User: What surface of the target does this small binder cover? The target is an NYN domain-containing protein from Pseudomonadota.

Target sequence: MAACAVFLDAGYIEKVLQREHPGIRIDYAKLATKMAGDEPLLRAYYYNCLPYQSNPPSEEEKAVYDRKKKFIDALKYLPRFEVRLGQLVKAGIGANNQPIFQQKRVDLMLGVDMALLAAKGKVTSIAIFTGDSDVIPAVEVVKQEGVVVHLWHGAMGAGAQNAPSRDLHQMCDERSAVATIINDIARDAP

Starting binder: MRSFEEIAARILRLSKSAGSYFKMLLDELKDPRHREALARVLEGWVEKHDDEEAKEILELLRR

Predicted complex (target, then binder):
Amino acid sequence: MAACAVFLDAGYIEKVLQREHPGIRIDYAKLATKMAGDEPLLRAYYYNCLPYQSNPPSEEEKAVYDRKKKFIDALKYLPRFEVRLGQLVKAGIGANNQPIFQQKRVDLMLGVDMALLAAKGKVTSIAIFTGDSDVIPAVEVVKQEGVVVHLWHGAMGAGAQNAPSRDLHQMCDERSAVATIINDIARDAP
Amino acid sequence: MRSFEEIAARILRLSKSAGSYFKMLLDELKDPRHREALARVLEGWVEKHDDEEAKEILELLRR
């Protein structure tokens, strides 16, 4: 029986929206349905990190964190949605003595989850929305299990800021720019 | 005991998933094809990242 699993790199998606579609907020349930195409959606997996907070957090940091957490908590109630949160870790000290933080292993979690799902034989296709070459080893595993890989990505071409890795784009079986569906997945305006 | 339980515990630290995720990963590691899939993903990761925890998990998977 045909089934598609959807994998959402929210850090990448947020950059695509911010830079290429300013002012548009998307409905992630509609996005997952569009990414699954004609196949039934088995499950969508959403990968993000919560925003940094100092110790103690400023009022602005707390407000941003609380809004993001409320949004992420709401995603957990969507049918067939799973949320995976990565960690922020201290990566060093910047030139002006400010801590530098990085999202640790979000792409690794995404890759591990999709490779294991493919190896279990539960899906006929996987749709991924990311641009980072770090998922390439996982895509290789998925393809070897006989699962079709559909890449969703930001704009490509001269001057594009969110083009996917060339190697990732070339190795996937199918590929689509989110711009082609952006009006279909936008939240309904008040 | 350096078996699948240690590997699953290290994977759980990589992920902030609940304890049911840990149990699911332990069942996954009983199948050598699933262990191979995980190892191949980790191999690609450790080639590009200085990630000691991932290297340790990979070493356990390949023993």
């Amino acid at each position: 029986m045909a089934a598609c699993a959807v994998f959402l790199d929210a850090g990448y998606i947020e950059k695509v929206l911010q830079r290429e579609h300013p002012g548009i907020r998307i409905d992630y349930a509609k996005l997952a349905t569009k990414m699954a195409g004609d196949e039934p959606l088995l499950r969508a997996y959403y990968y993000n990190c919560l925003p940094y907070q100092s110790n103690p957090p400023s009022e602005e940091e707390k407000a941003v964190y609380d809004r993001k957490k409320k949004f992420i908590d709401a995603l957990k109630y969507l049918p067939r949605f799973e949320v995976r949160l990565g960690q922020l870790v201290k990566a060093g000290i910047g030139a002006n003595n400010q801590p530098i933080f990085q999202q640790k292993r979000v792409d690794l979690m995404l890759g591990v989850d999709m490779a294991l799902l493919a190896a279990k034989g539960k899906v006929t296709s996987i749709a991924i929305f990311t641009g980072d070459s770090d998922v390439i080893p996982a895509v290789e595993v998925v393809k070897q299990e006989g699962v079709v890989v559909h890449l969703w990505h930001g704009a490509m071409g001269a001057g594009a800021q969110n083009a996917p890795s060339r190697d990732l784009h070339q190795m996937c079986d199918e590929r689509s720019a989110v711009a082609t569906i952006i009006n279909d997945i936008a939240r309904d305006a008040p | 005991m350096r078996s699948f339980e240690e590997i699953a515990a290290r994977i759980l630290r990589l992920s902030k998933s609940a304890g049911s995720y840990f149990k699911m990963l332990l069942d996954e590691l009983k199948d050598p094809r699933h262990r191979e899939a995980l190892a191949r993903v980790l191999e690609g990761w450790v080639e590009k990242h200085d990630d000691e925890e991932a290297k340790e998990i990979l070493e356990l998977l390949r023993r």

Reply: It covers a largely hydrophobic helical patch, including the target's L108, M109, V112 and V141. Around it lie charged residues such as R105, D113, K120 and D134, and a strand carrying R84. All structures and outcomes here are computed predictions, and none comes from an experiment.

User: The first trial changes the binder with E28Q and V41A. What happens?

Reply: The pair is predicted to diminish binding. Binder Q28 still reaches target K120, but without a charge it loses the salt bridge. Binder V41 rests against target V112 and A138, whereas the smaller alanine only grazes that area. Either loss could be responsible, and the starting design remains the parent.

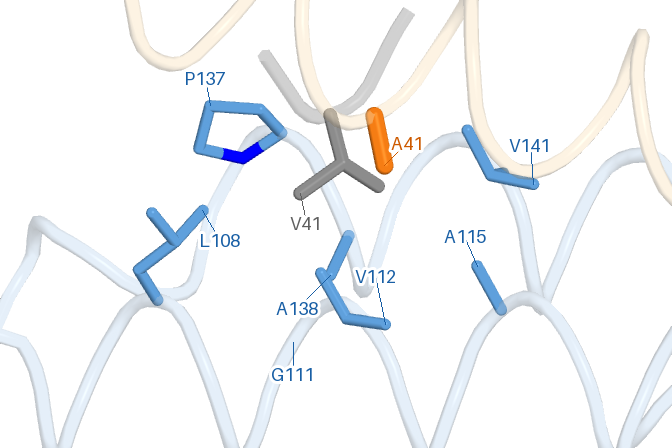
V41A near target V112, A138 and V141, with the old side chain gray, the new one orange and target residues blue. Only one of the repeated predictions is pictured each time, with dashes for its possible hydrogen bonds; a bond that most other predictions lack is treated as absent in the text.

User: What about S15A with H34S?

Reply: These changes are predicted to boost binding, and the result becomes the parent. Binder position 15 gives up its contact with target M109, and position 34, in helix 3, goes from lying against target A119 and K120 to brushing L116 and K120. Meanwhile, binder Y21 gains contact with target M109 and V112 and a hydrogen bond to the M109 backbone. Smaller side chains may let it settle closer, though neither change can be credited alone.

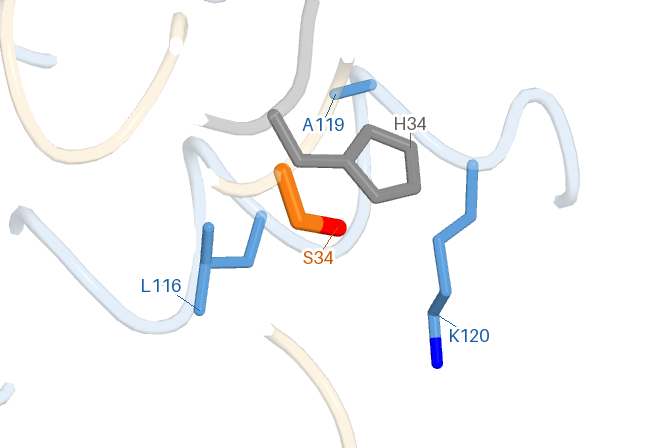
H34S beside target L116, A119 and K120.

User: And M24E, in helix 2?

Reply: Predicted binding is essentially unchanged. Neither methionine nor glutamate keeps a lasting contact with the target here, which probably explains the tolerance. The parent stays.

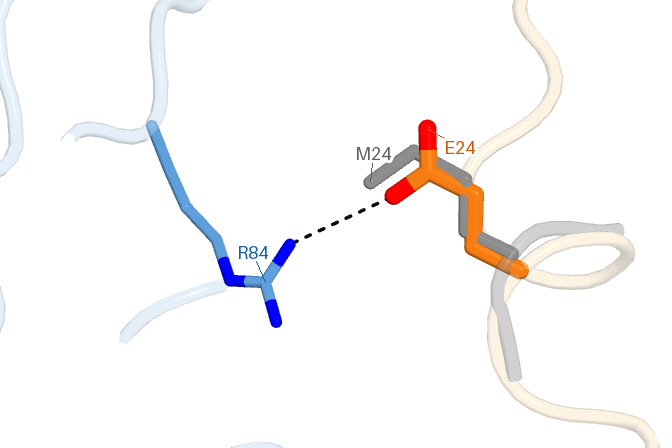
M24E with target R84.

User: How do S17A and E28K fare together?

Reply: They are predicted to diminish binding sharply, so both are dropped. Binder loop residue 17 stays off the target in either form. Lysine at binder position 28 still touches target L116, but replaces the salt bridge to K120 with a like charge, a plausible cost. Binder Y21 also loses its hydrogen bond to the target M109 backbone.

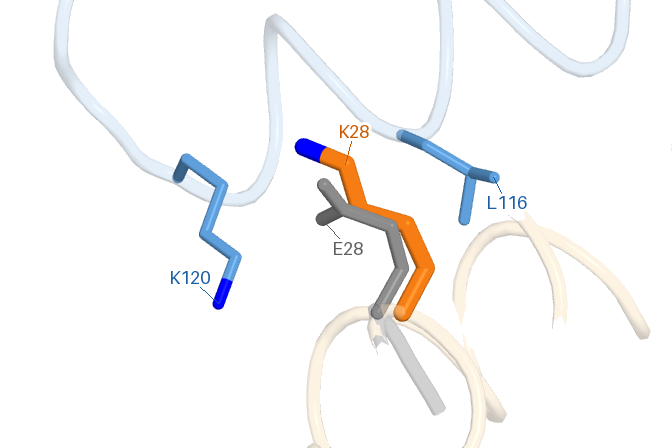
E28K beside target L116 and K120.

User: What does R40N do in helix 3?

Reply: It is predicted to diminish binding and is not kept. The binder's arginine lies along target V141 and hydrogen-bonds to Q144, while asparagine only skims V141. This edge, which also carries the acidic E145, may prefer a long, positive side chain.

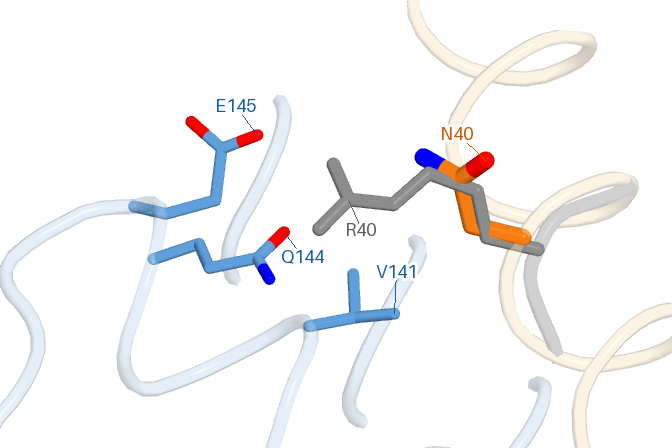
R40N near target V141, Q144 and E145.

User: Suppose K16R is combined with M24E?

Reply: The combination is predicted to diminish binding, leaving the parent in place. The binder shifts, and both previously unengaged positions meet the target. Binder R16 touches target V89 and forms a backbone hydrogen bond with Q87, but approaches the positive R105. Binder E24 forms a salt bridge with target R84 but nears the negative E82. Since M24E alone is neutral, the cost may come from K16R in this setting or from the pairing.

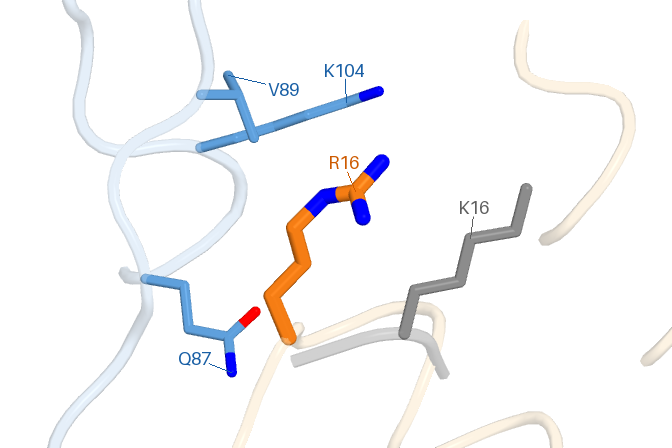
K16R near target Q87, V89 and K104, with the old binder laid onto the new pose.

User: What comes of L25V?

Reply: The change is predicted to diminish binding, so leucine stays. From helix 2, binder L25 reaches target L116, and valine does not. Valine is shorter and less suited to helices, so either reach or helix stability could matter.

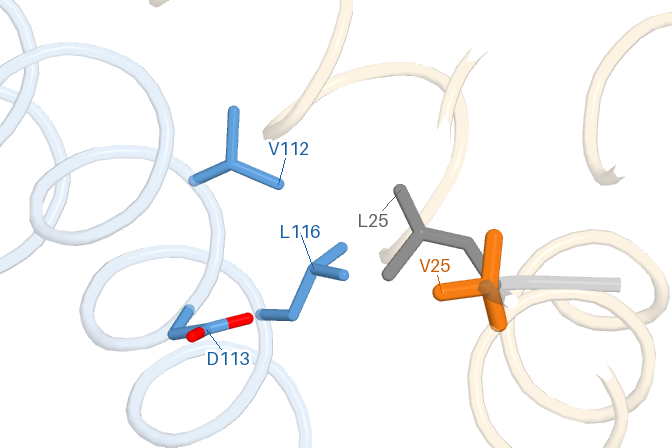
L25V near target V112, D113 and L116.

User: How about R33M and E53P?

Reply: Together they are predicted to diminish binding, and neither is kept. Binder residue 33 is marginal either way, just brushing target A119. In helix 4, binder E53 forms a salt bridge with target R105, which proline cannot do. That loss is a plausible cause, though this trial does not isolate it.

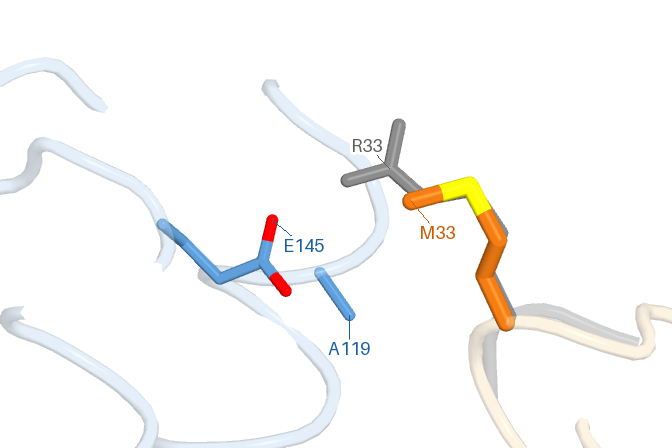
R33M near target A119 and E145.

User: What follows from Y21F with E28A?

Reply: This pair is predicted to diminish binding and is set aside. Binder F21 still lies against target M109 and D113, but without the hydroxyl, the hydrogen bonds to D113 and the M109 backbone disappear. Binder A28 keeps target L116 but loses the K120 salt bridge. The binder also moves, and the cost cannot be divided between the changes.

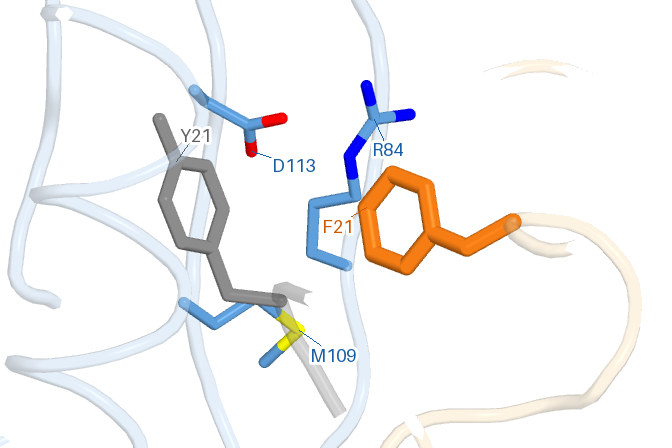
Y21F near target R84, M109 and D113, with the old binder laid onto the new pose.

User: And F22L with R33L?

Reply: These are predicted to diminish binding greatly, so the parent stands. Binder F22 loses only faint contacts with target R105 and L108, residue 33 still grazes A119, and binder L25 leaves target L116. The contacts hardly explain so large a drop. Perhaps the phenylalanine supports the binder's own fold.

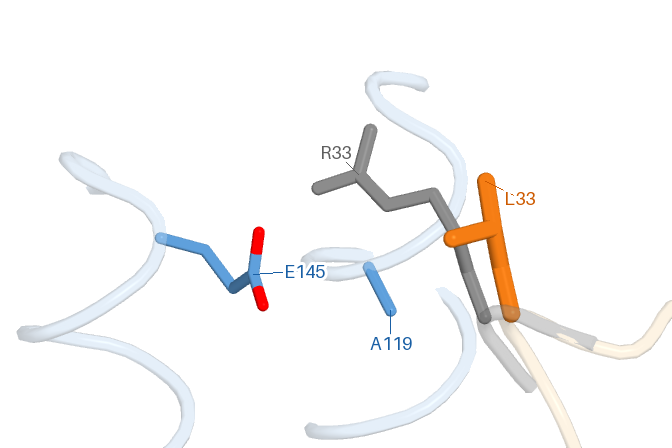
R33L near target A119 and E145.

User: What does S17A do by itself?

Reply: Alone it is predicted to boost binding, and this design becomes the parent. Serine has no stable target contact, whereas alanine's methyl group sits against target M109, a good hydrophobic match. Binder L14 and A15 also meet target L108, and the L14 backbone hydrogen-bonds to R105. These gains apparently outweigh lost contacts with target V112 and L116. The result also points to E28K as the trouble in the earlier pairing.

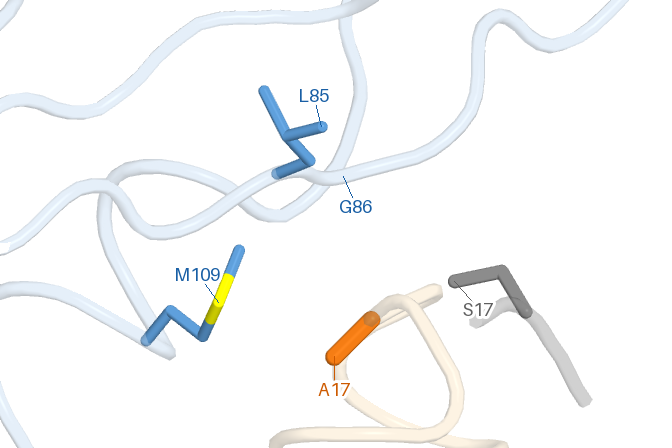
S17A near target L85, G86 and M109, with the old binder laid onto the new pose.

User: How does R40Q fare?

Reply: It is predicted to diminish binding steeply, so arginine stays. In this parent, binder R40 only skims target V141, Q144 and E145, and glutamine actually makes firmer contact with V141. Those contacts do not explain the drop, but both replacements tried remove a positive charge near E145, which may matter. Binder A17 and A18 also lose their hold on target M109 and L85.

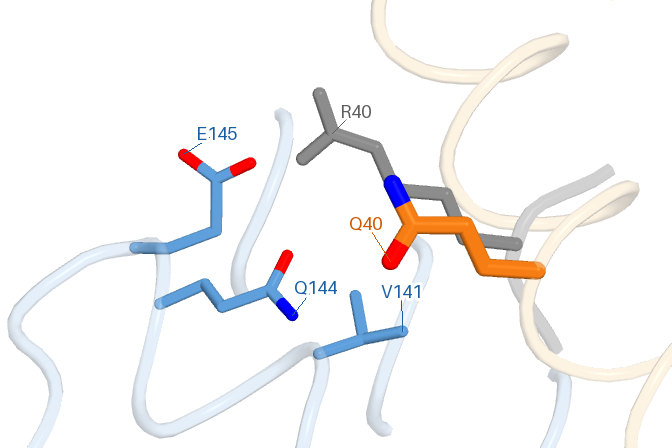
R40Q near target V141, Q144 and E145.

User: What about K16R alone?

Reply: It is predicted to leave binding about the same, and the parent is retained. Binder K16 already touches target V89 and R105 and hydrogen-bonds to Q87, backbone to backbone. Arginine does likewise, as expected of a similar side chain on the same backbone.

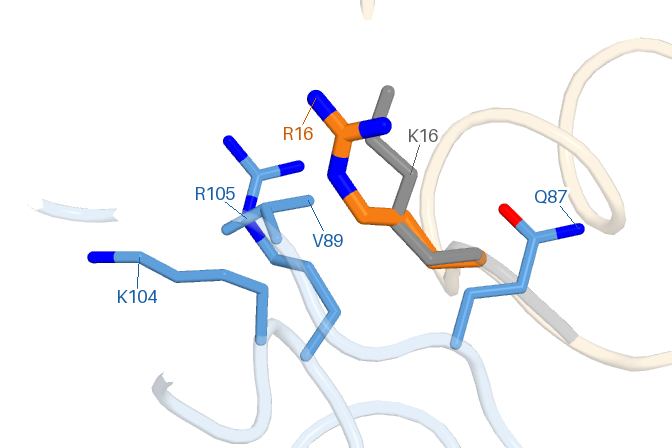
K16R near target Q87, V89, K104 and R105.

User: And A37P, in helix 3?

Reply: Proline is predicted to diminish binding substantially and is not adopted. It keeps the binder alanine's contact with target A115 and adds A119, but binder L14 and A15 leave target L108, and K16 loses its bond to Q87. Proline cannot donate a helical backbone hydrogen bond, so it may distort the helix and unsettle distant contacts.

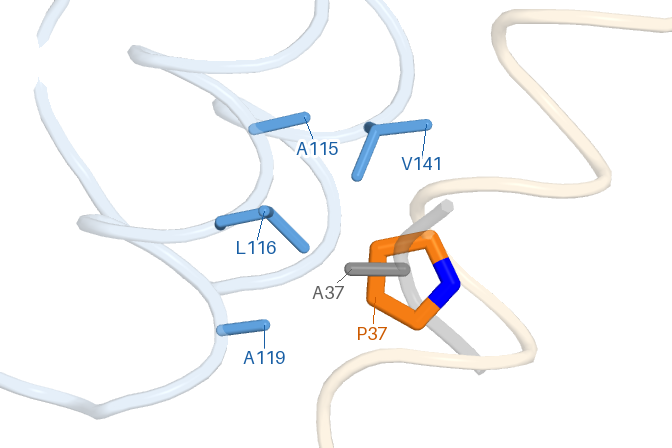
A37P near target A115, L116, A119 and V141.

User: What happens with A17E and R33L?

Reply: They are predicted to diminish binding, and the parent holds. Glutamate at binder position 17 loses alanine's contact with target M109, and binder L14 and A15 come off target L108. Residue 33 remains peripheral, near target A119. A charge probably suits the hydrophobic M109 poorly, although R33L may contribute.

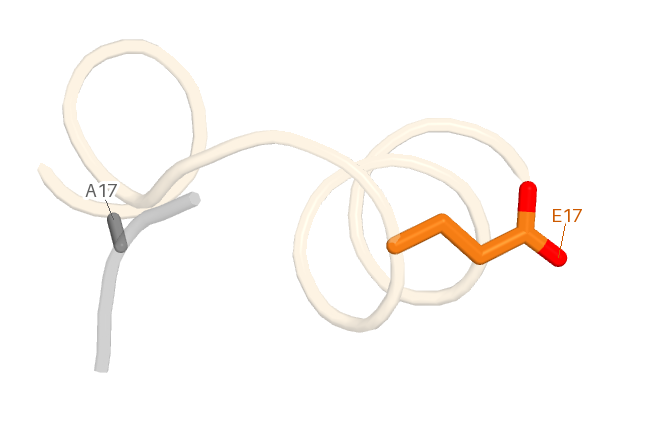
A17E, with the old binder laid onto the new pose and no target residue close enough to draw.

User: Which design comes out best overall?

Reply: The one carrying S15A, S17A and H34S. It is predicted to bind far better than the start, and its modelled interface is confident.

Final binder: MRSFEEIAARILRLAKAAGSYFKMLLDELKDPRSREALARVLEGWVEKHDDEEAKEILELLRR

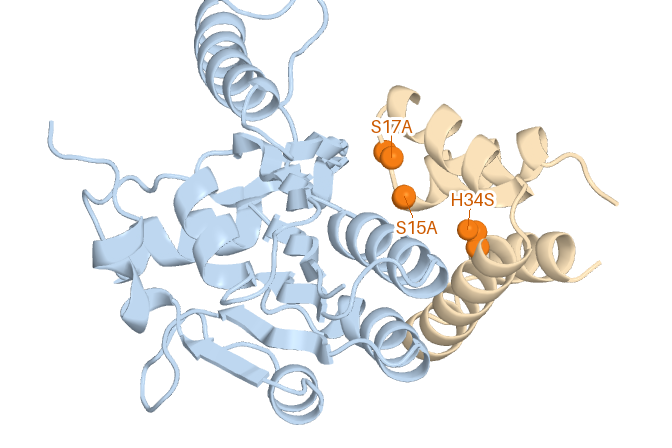
The final complex, with the target pale blue, the binder pale orange and side chains that differ from the start as orange spheres.

User: So what does this target want from a binder?

Reply: The predictions favor hydrophobic cover for the central patch. Binder L14, A15 and W45 meet target L108, A17 meets M109, A37 meets A115, L38 meets V112, and V41 meets A138 and V141. Alanine at 17 is the one gain isolated by a single change, while small residues at 15 and 34 are favored as a pair.

Around the patch, the models favor matched polar partners: binder Y21 for target D113 and the M109 backbone, E28 for K120, K48 and H49 for D134, and D51 for R105. The backbones of binder K16 and A18 pair with those of target Q87 and L85. Several of these positions, including W45 and K48, are never varied, so their support is only structural.

The predictions also favor keeping binder L25 and R40, despite their slight final contacts, while M24E or K16R alone is tolerated. They argue against proline at binder position 37 and a positive charge facing target K120. Less certainly, because the evidence comes from paired changes, they disfavor a charge at binder position 17, proline at 53, smaller residues at 22 or 41, and removal of the Y21 hydroxyl.